The target is a bacterial ChrR-like cupin domain-containing protein. Its binding site spans several strands and the surrounding loops, mixing charged and nonpolar side chains.

Target sequence: MPKPELEFHTPSEEWSSAGTPGIWDRRLSHDPDTGDTTAFQRYEPGAASAPVVITHDFWEEVILLDGDLHDITAARTFTAGMYACRPPCMPHGPYRSETGCLMFVTTRY

Starting antibody Fv: VH: QVQLVESGGGVVQPGRSLRLSCAASGFTFSISDMHWVRQAPGKGLEWVAVIKFGDGKKYSVDSVKGRFTISRDNSKNTLFLQMNSLRAEDTAVYYCAKPGRGTPPEFKLKVWGQGTTVTVSS VL: QSVLTQPPSVSAAPGQKVTISCSGSSSIGEYFVASWYQQLPGTAPKLLIYDNKLRPSGIPDRFSGSKSGTSTTLGITGLQTGDEADYYCGTADVSKYIFVFGGGTKLTVL

A model of the two together, with the target as the first chain:
């Protein structure tokens, strides 16, 4: 199904596992033909992504809405208000969040 | 149109070697993980191996470690499976497969070839 | 012991509903993300459901998926004789960098 044509509404409150303990996605919109997705992503306090450097084949933009996100490779901690724009194939992470965090994420191909 | 076409299957004796190829088209091959999956006659699907894009790391099921090597040639859009020291239990249809788009892509195998048959017998 | 366990067979009459279960072992945990595959006789597998419940384009909405804890289920309503096939659940085990399939379920349409 293509992305919905919807004005301001209350989105689904469903959180689905991102495949890693303590990391959850709340999908806002998804186009199954393109793969383009908009979602919130949440880390529980102490959650970490898989212990590998992350790469993807899409553009990804992220704004950190709340909490902290530590990039283990770069040894840097990011906080609310910070923004990332990642082209395809950009290596990043892995991450952990000491206090938990909430992000707004868009991906496009 | 995304398409995967396997080749190189055949009948070989135990202990011999065979190299499978998978020709890919319709997508940017160099930025996709690629998988091999096999199915023995009358049996279910068994995942065999993956080669990751980016760092190029390779992983395989324990039963083939040390004998099978997955590899790729991005300039030719071709995936390979080098199969050495073949055993009767390696007899199967071998499929190449590509993950779907989105995150996390590793949880879904969207595009499949038609398969190539490997028979290992005396 | 299989990481993903499916019943070996299910059957139902045309027009009815069936469900096919897939249970994850304790080693995969409750956070796995399920996909489902249809394999018609003599053909390659086809992705039917991804991300627990989403359908690729071209898959009719009478196919559905759900997941609760370590259990995932494929549902098929309005059963047709062309649905007679083997069905596999699958997932990645990211801690081991591998993919696994369930043992498969043969659906017979009587």
């Amino acid at each position: 199904m293509p992305k919905p044509e919807l004005e301001f509404h209350t989105p689904s409150e469903e959180w689905s596992s991102a495949g890693t303990p303590g990391i959850w996605d709340r999908r806002l919109s998804h186009d199954p033909d393109t793969g383009d997705t908009t979602a919130f992503q949440r880390y529980e306090p102490g959650a970490a992504s898989a212990p590998v450097v992350i790469t993807h084949d899409f553009w990804e933009e992220v704004i950190l809405l709340d909490g902290d996100l530590h990039d283990i490779t770069a040894a840097r901690t990011f906080t609310a208000g910070m923004y990332a724009c990642r082209p395809p194939c950009m290596p990043h992470g892995p991450y952990r969040s000491e206090t938990g965090c909430l992000m707004f994420v868009t991906t496009r191909y | 149109q995304v398409q995967l076409v396997e080749s190189g299957g055949g009948v070989v004796q135990p202990g011999r070697s065979l190299r499978l190829s998978c020709a890919a088209s319709g997508f940017t091959f160099s930025i996709s993980d690629m998988h091999w999956v096999r199915q023995a006659p009358g049996k279910g699907l068994e995942w065999v191996a993956v080669i990751k894009f980016g760092d190029g790391k390779k992983y395989s099921v324990d039963s083939v470690k040390g004998r099978f090597t997955i590899s790729r040639d991005n300039s030719k859009n071709t995936l390979f499976l080098q199969m050495n020291s073949l055993r009767a239990e390696d007899t199967a249809v071998y499929y190449c497969a590509k993950p779907g788009r989105g995150t996390p892509p590793e949880f879904k195998l969207k595009v499949w070839g038609q398969g190539t048959t490997v028979t290992v017998s005396s | 012991q299989s990481v993903l366990t499916q019943p070996p067979s299910v059957s139902a009459a045309p027009g009815q509903k069936v469900t096919i279960s897939c249970s994850g072992s304790s080693s995969i945990g409750e956070y796995f993300v399920a996909s489902w595959y249809q394999q018609l006789p003599g053909t390659a597998p086809k992705l039917l459901i991804y991300d627990n419940k989403l359908r690729p384009s071209g898959i009719p909405d009478r196919f559905s998926g759900s997941k609760s804890g370590t259990s995932t289920t494929l549902g098929i309503t309005g059963l047709q004789t062309g649905d007679e096939a083997d069905y596999y659940c699958g997932t990645a085990d990211v801690s081991k960098y591998i993919f696994v399939f369930g043992g498969g379920t043969k659906l017979t349409v009587l």

Every structure and binding verdict here is a prediction from a modeled interface, not a measurement. Numbering is sequential along each chain. Antibody residues are marked VH or VL, and unmarked residues belong to the target. Each candidate is made from and compared with the current lead, initially the starting design.

## Candidate 1

Gain, loss or no change from VH G102T with VH P104V?

Prediction: A large loss. In the lead's CDR-H3, VH Gly102 hydrogen-bonds through its backbone to Tyr109, while VH Pro104 grazes Ala18. The variant has no reliable modeled placement, and this pair cannot show which mutation is responsible. Both are dropped.

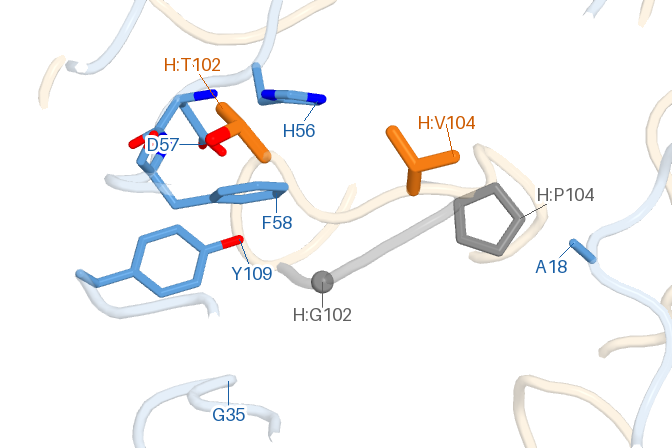
VH G102T and P104V overlaid on the earlier pose near Ala18 and Tyr109, with old side chains gray, new ones orange and target residues blue. Dashes in these pictures mark polar contacts in a single prediction; the description keeps to bonds found in a majority of the models.

## Candidate 2

Which direction does binding move with VH G102Y?

Prediction: Sharply downward. Again no dependable pose emerges. Glycine's small size and flexibility probably let the backbone approach Tyr109 in a way tyrosine cannot. The lead stands.

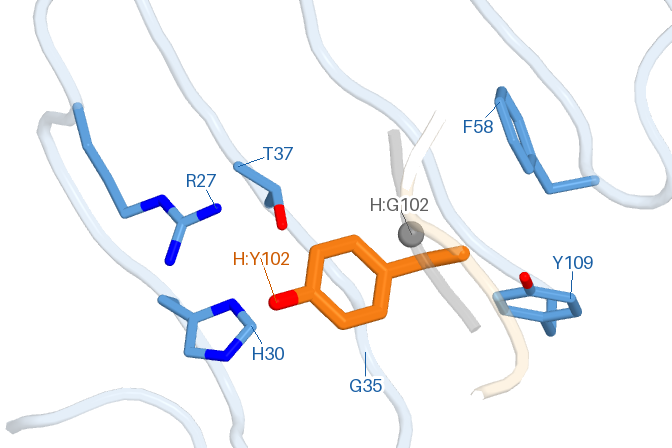
VH G102Y with Gly35, Thr37 and Tyr109.

## Candidate 3

Is VL Y31F with VL D51Y a gain or a loss for binding, in your view?

Prediction: Seemingly a large loss. In the lead, VL Tyr31 in CDR-L1 makes a backbone hydrogen bond to Ser17 and rests against Thr20 and Pro21. VL Asp51 in CDR-L2 forms a salt bridge with Arg27, which tyrosine cannot supply. The variant's pose is too uncertain to settle the cause, and neither mutation is kept.

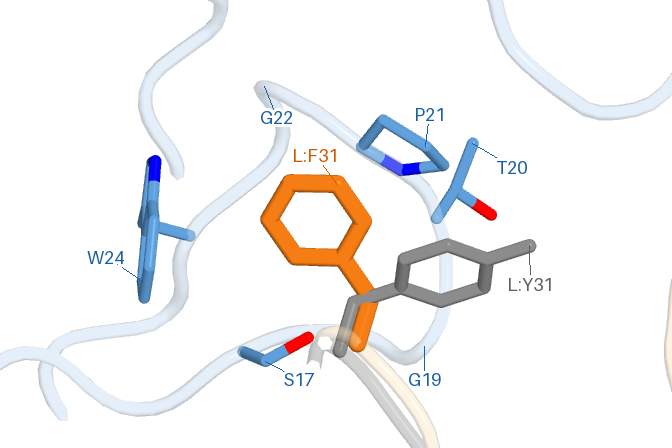
VL Y31F overlaid on the earlier pose near Ser17, Thr20 and Pro21.

## Candidate 4

Gain, loss or no change from VL L54F?

Prediction: Essentially no change. Leucine at this CDR-L2 position lies against His30, whereas phenylalanine lies against Arg27. The trade appears even, and leucine stays.

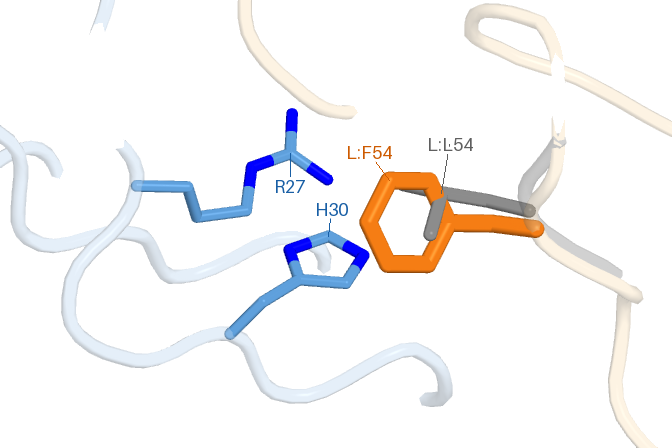
VL L54F with Arg27 and His30.

## Candidate 5

Which direction does binding move with VH P104Y?

Prediction: Sharply upward. Where proline only brushes Ala18, tyrosine presses against Ala18 and Asp25 and hydrogen-bonds to Asp25 and Gln41. Its ring plausibly fills unused space while carrying a hydroxyl to polar partners on the strands. This becomes the current lead.

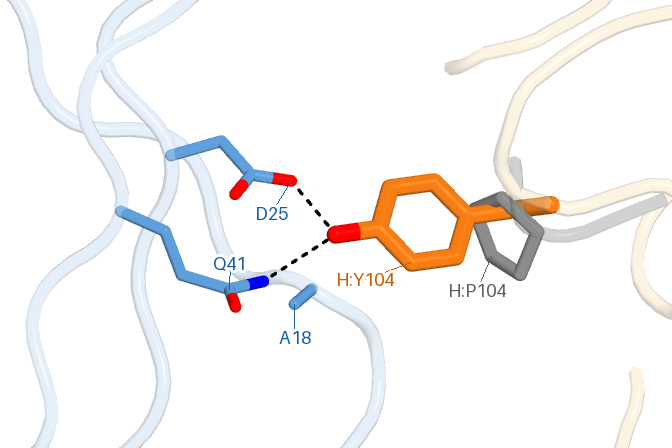
VH P104Y with Ala18, Asp25 and Gln41.

## Candidate 6

Would you call VH F53Y a gain or a loss for binding?

Prediction: Seemingly a large loss. This CDR-H2 phenylalanine sits against Thr55 and His56. Tyrosine keeps both, touches Cys89, and hydrogen-bonds to Thr55 and the backbones of His56 and Asp57, while VL Tyr31 loses its packing against Ser17. These contacts do not readily explain the drop, though stripping water from the hydroxyl may be costly. Phenylalanine stays.

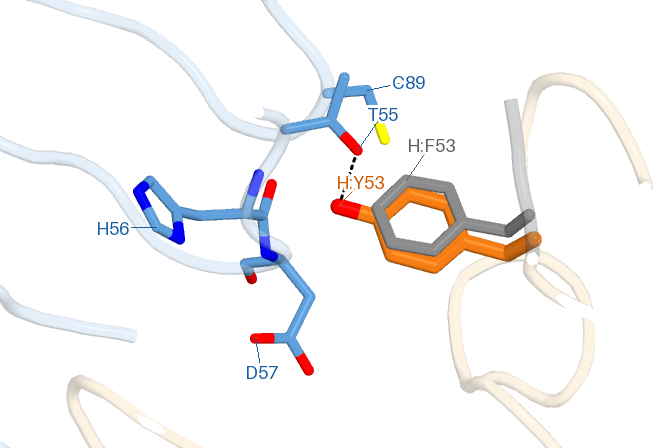
VH F53Y with Thr55, His56, Asp57 and Cys89.

## Candidate 7

Gain, loss or no change from VH T103R?

Prediction: Gain. Threonine at this CDR-H3 position only skims Thr37, Phe58 and Thr107. Arginine forms salt bridges with Asp25 and Glu60, lies along Thr37, Val105 and Thr107, and hydrogen-bonds to Thr107. Reaching the acidic pair apparently outweighs changes at Arg27, which loses its bridge to VL Asp51 and now sits near the similarly charged VL Lys53. The mutation joins the lead.

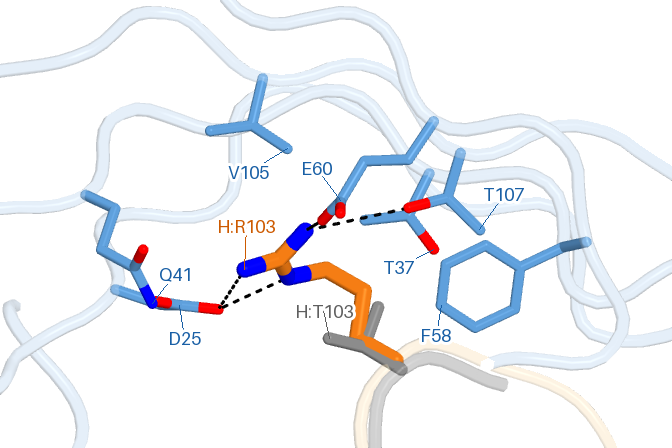
VH T103R with Asp25, Thr37, Glu60 and Thr107.

## Candidate 8

Which direction does binding move with VH G102M?

Prediction: Steeply downward. The backbone bond to Tyr109 survives, but VH Arg101 loses its packing and hydrogen bond with Thr34, and VH Arg103 loses its hydrogen bond to Thr107. A side chain here probably disturbs the loop, which also fits the threonine and tyrosine results. Glycine stays.

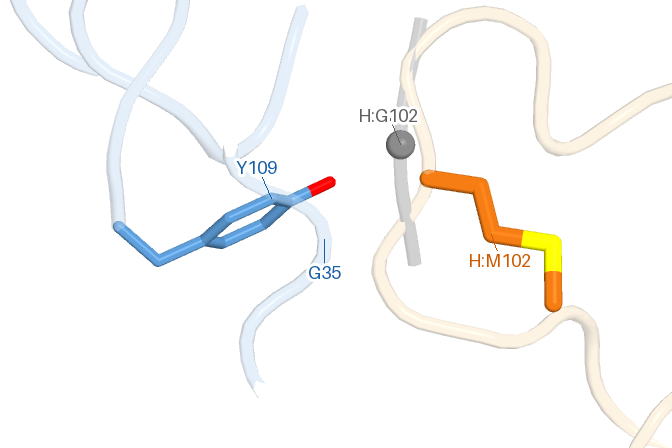
VH G102M with Gly35 and Tyr109.

## Candidate 9

In your view, is VL Y31F alone a gain or a loss?

Prediction: Seemingly neither; a wash. Phenylalanine keeps the backbone bond to Ser17 and the contacts with Pro21 and Trp24, giving up packing against Ser17 and Thr20. The hydroxyl looks dispensable, casting suspicion on VL D51Y in candidate 3, although the background differs. The lead is unchanged.

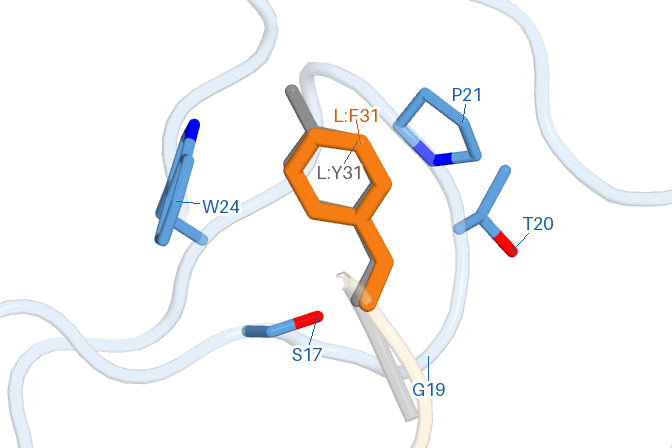
VL Y31F with Ser17, Pro21 and Trp24.

## Candidate 10

Gain, loss or no change from VH R101A?

Prediction: No appreciable change. Alanine still touches Tyr109 but lacks arginine's packing against Thr34 and hydrogen bond to its backbone. VH Arg103 also slips off Val105. These contacts seem to contribute little, and the lead stands.

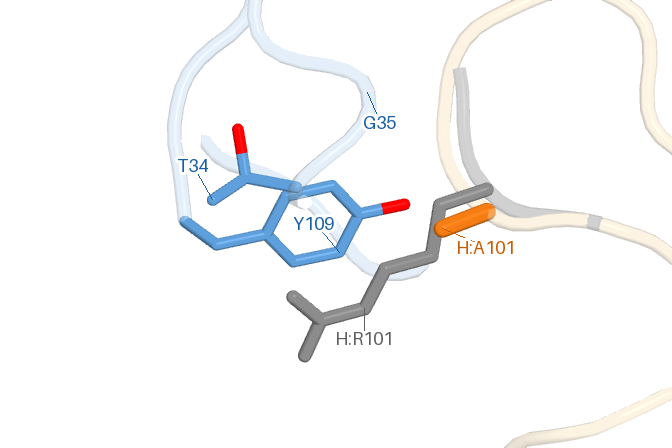
VH R101A with Thr34 and Tyr109.

## Candidate 11

Which direction does binding move with VL V33I?

Prediction: Nowhere; it stays about flat. This CDR-L1 valine scarcely reaches Ser17, Ala18 and Gly19. The longer isoleucine settles against Ala18 and Gly19, but VH Arg103 loses packing against Thr107, perhaps cancelling the benefit. Valine stays.

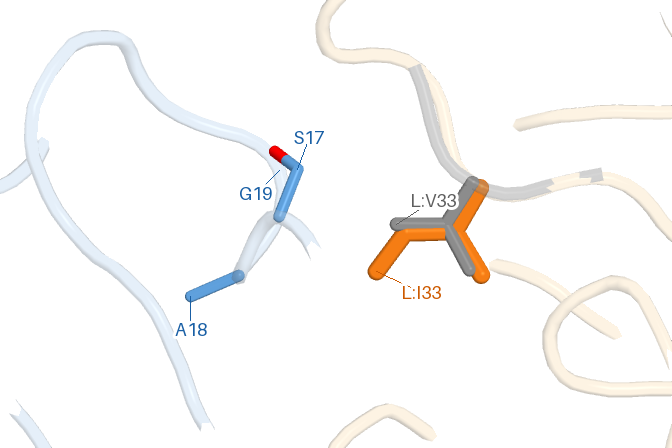
VL V33I with Ser17, Ala18 and Gly19.

## Candidate 12

Would you judge VL Y97L a gain or a loss?

Prediction: Seemingly neither. Both side chains meet Val52 from CDR-L3, suggesting that this contact needs no aromatic ring. VH Arg103 loses touch with Val105 at no evident cost. The mutation is not kept.

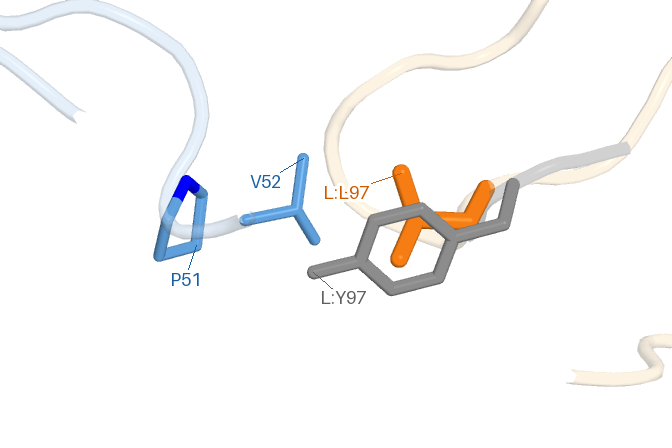
VL Y97L with Pro51 and Val52.

## Candidate 13

Gain, loss or no change from VL S95Y with VL Y97Q?

Prediction: Gain. VL Ser95 has no stable target contact, whereas tyrosine lies against Thr20, Ala50 and Pro51, and neighboring VL Val94 now meets Ala50. VL Gln97 retains only a glancing contact with Val52. The broader CDR-L3 packing may explain the gain, but neither mutation is tested alone. Both enter the lead.

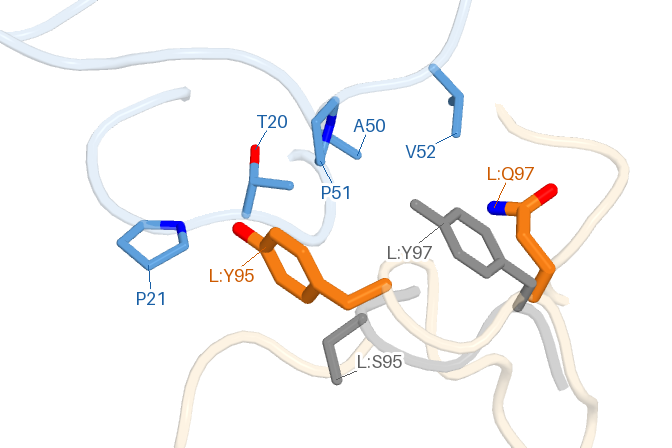
VL S95Y and Y97Q with Thr20, Ala50, Pro51 and Val52.

## Candidate 14

Which direction does binding move with VL Y31F in this new background?

Prediction: Nowhere to speak of. Phenylalanine preserves the backbone bond to Ser17 and the contacts with Thr20, Pro21 and Trp24, adding packing against Ser17. The ring and backbone again appear sufficient. Tyrosine stays.

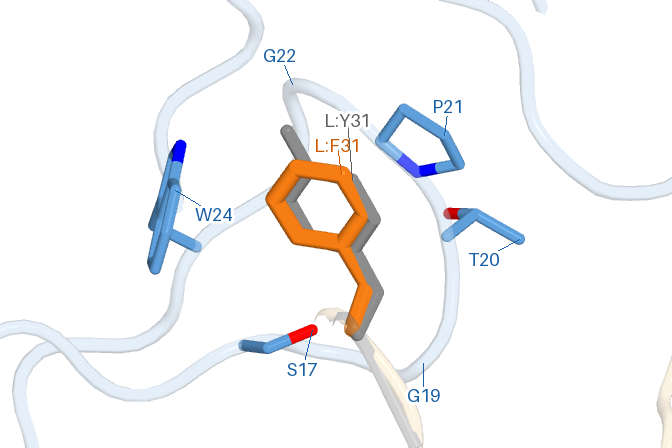
VL Y31F with Ser17, Thr20, Pro21 and Trp24.

## Candidate 15

Is VH K110L a gain or a loss for binding, in your view?

Prediction: Seemingly a wash. Neither residue makes lasting contact with the target from this CDR-H3 position, which likely explains why removing the charge matters little. Lysine stays.

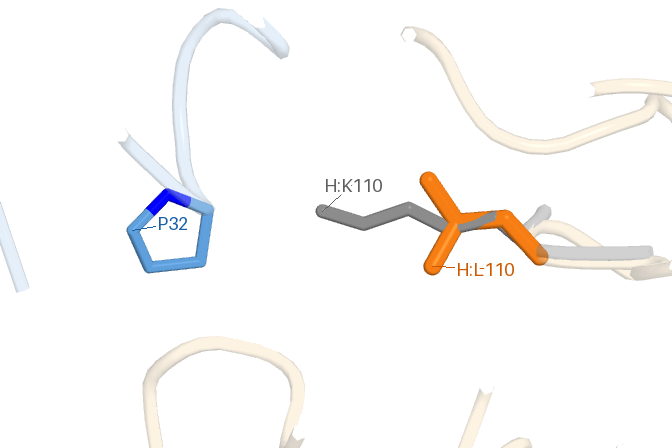
VH K110L with Pro32.

## What the predictions favor

The best design is candidate 13, carrying VH T103R, VH P104Y, VL S95Y and VL Y97Q. Its predicted binding is far better than the starting design's, and its interface is modeled with confidence.

Final sequence: VH: QVQLVESGGGVVQPGRSLRLSCAASGFTFSISDMHWVRQAPGKGLEWVAVIKFGDGKKYSVDSVKGRFTISRDNSKNTLFLQMNSLRAEDTAVYYCAKPGRGRYPEFKLKVWGQGTTVTVSS VL: QSVLTQPPSVSAAPGQKVTISCSGSSSIGEYFVASWYQQLPGTAPKLLIYDNKLRPSGIPDRFSGSKSGTSTTLGITGLQTGDEADYYCGTADVYKQIFVFGGGTKLTVL

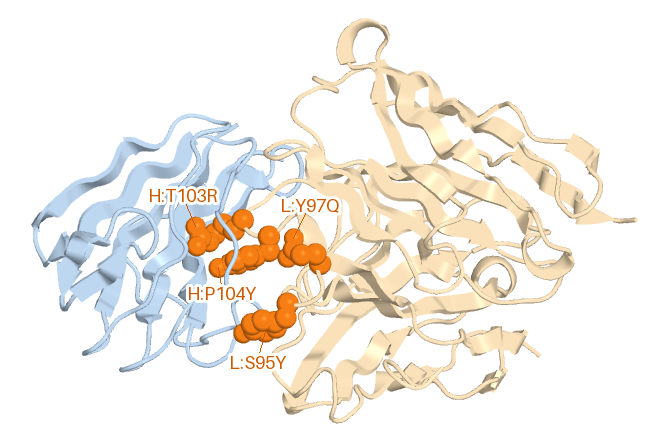
The final complex, with the target pale blue, the antibody pale orange and the mutated side chains as orange spheres.

The predictions favor a CDR-H3 that reaches the target's strands: a long, positive arginine at VH 103 for Asp25 and Glu60, and a tyrosine at VH 104 for Ala18, Asp25 and Gln41. Beside them, they favor glycine at VH 102, its backbone bonded to Tyr109.

On the target's loops, they favor aromatic packing: phenylalanine at VH 53 against Thr55 and His56, tyrosine or phenylalanine at VL 31 against Pro21, and tyrosine at VL 95 against Ala50 and Pro51, tested only alongside VL Gln97.

The substitutions tried at VH 101, VH 110, VL 33 and VL 54, like leucine at VL 97, make little predicted difference. The changes to avoid are a side chain at VH 102, a hydroxyl on the VH 53 ring and, less certainly, tyrosine at VL 51.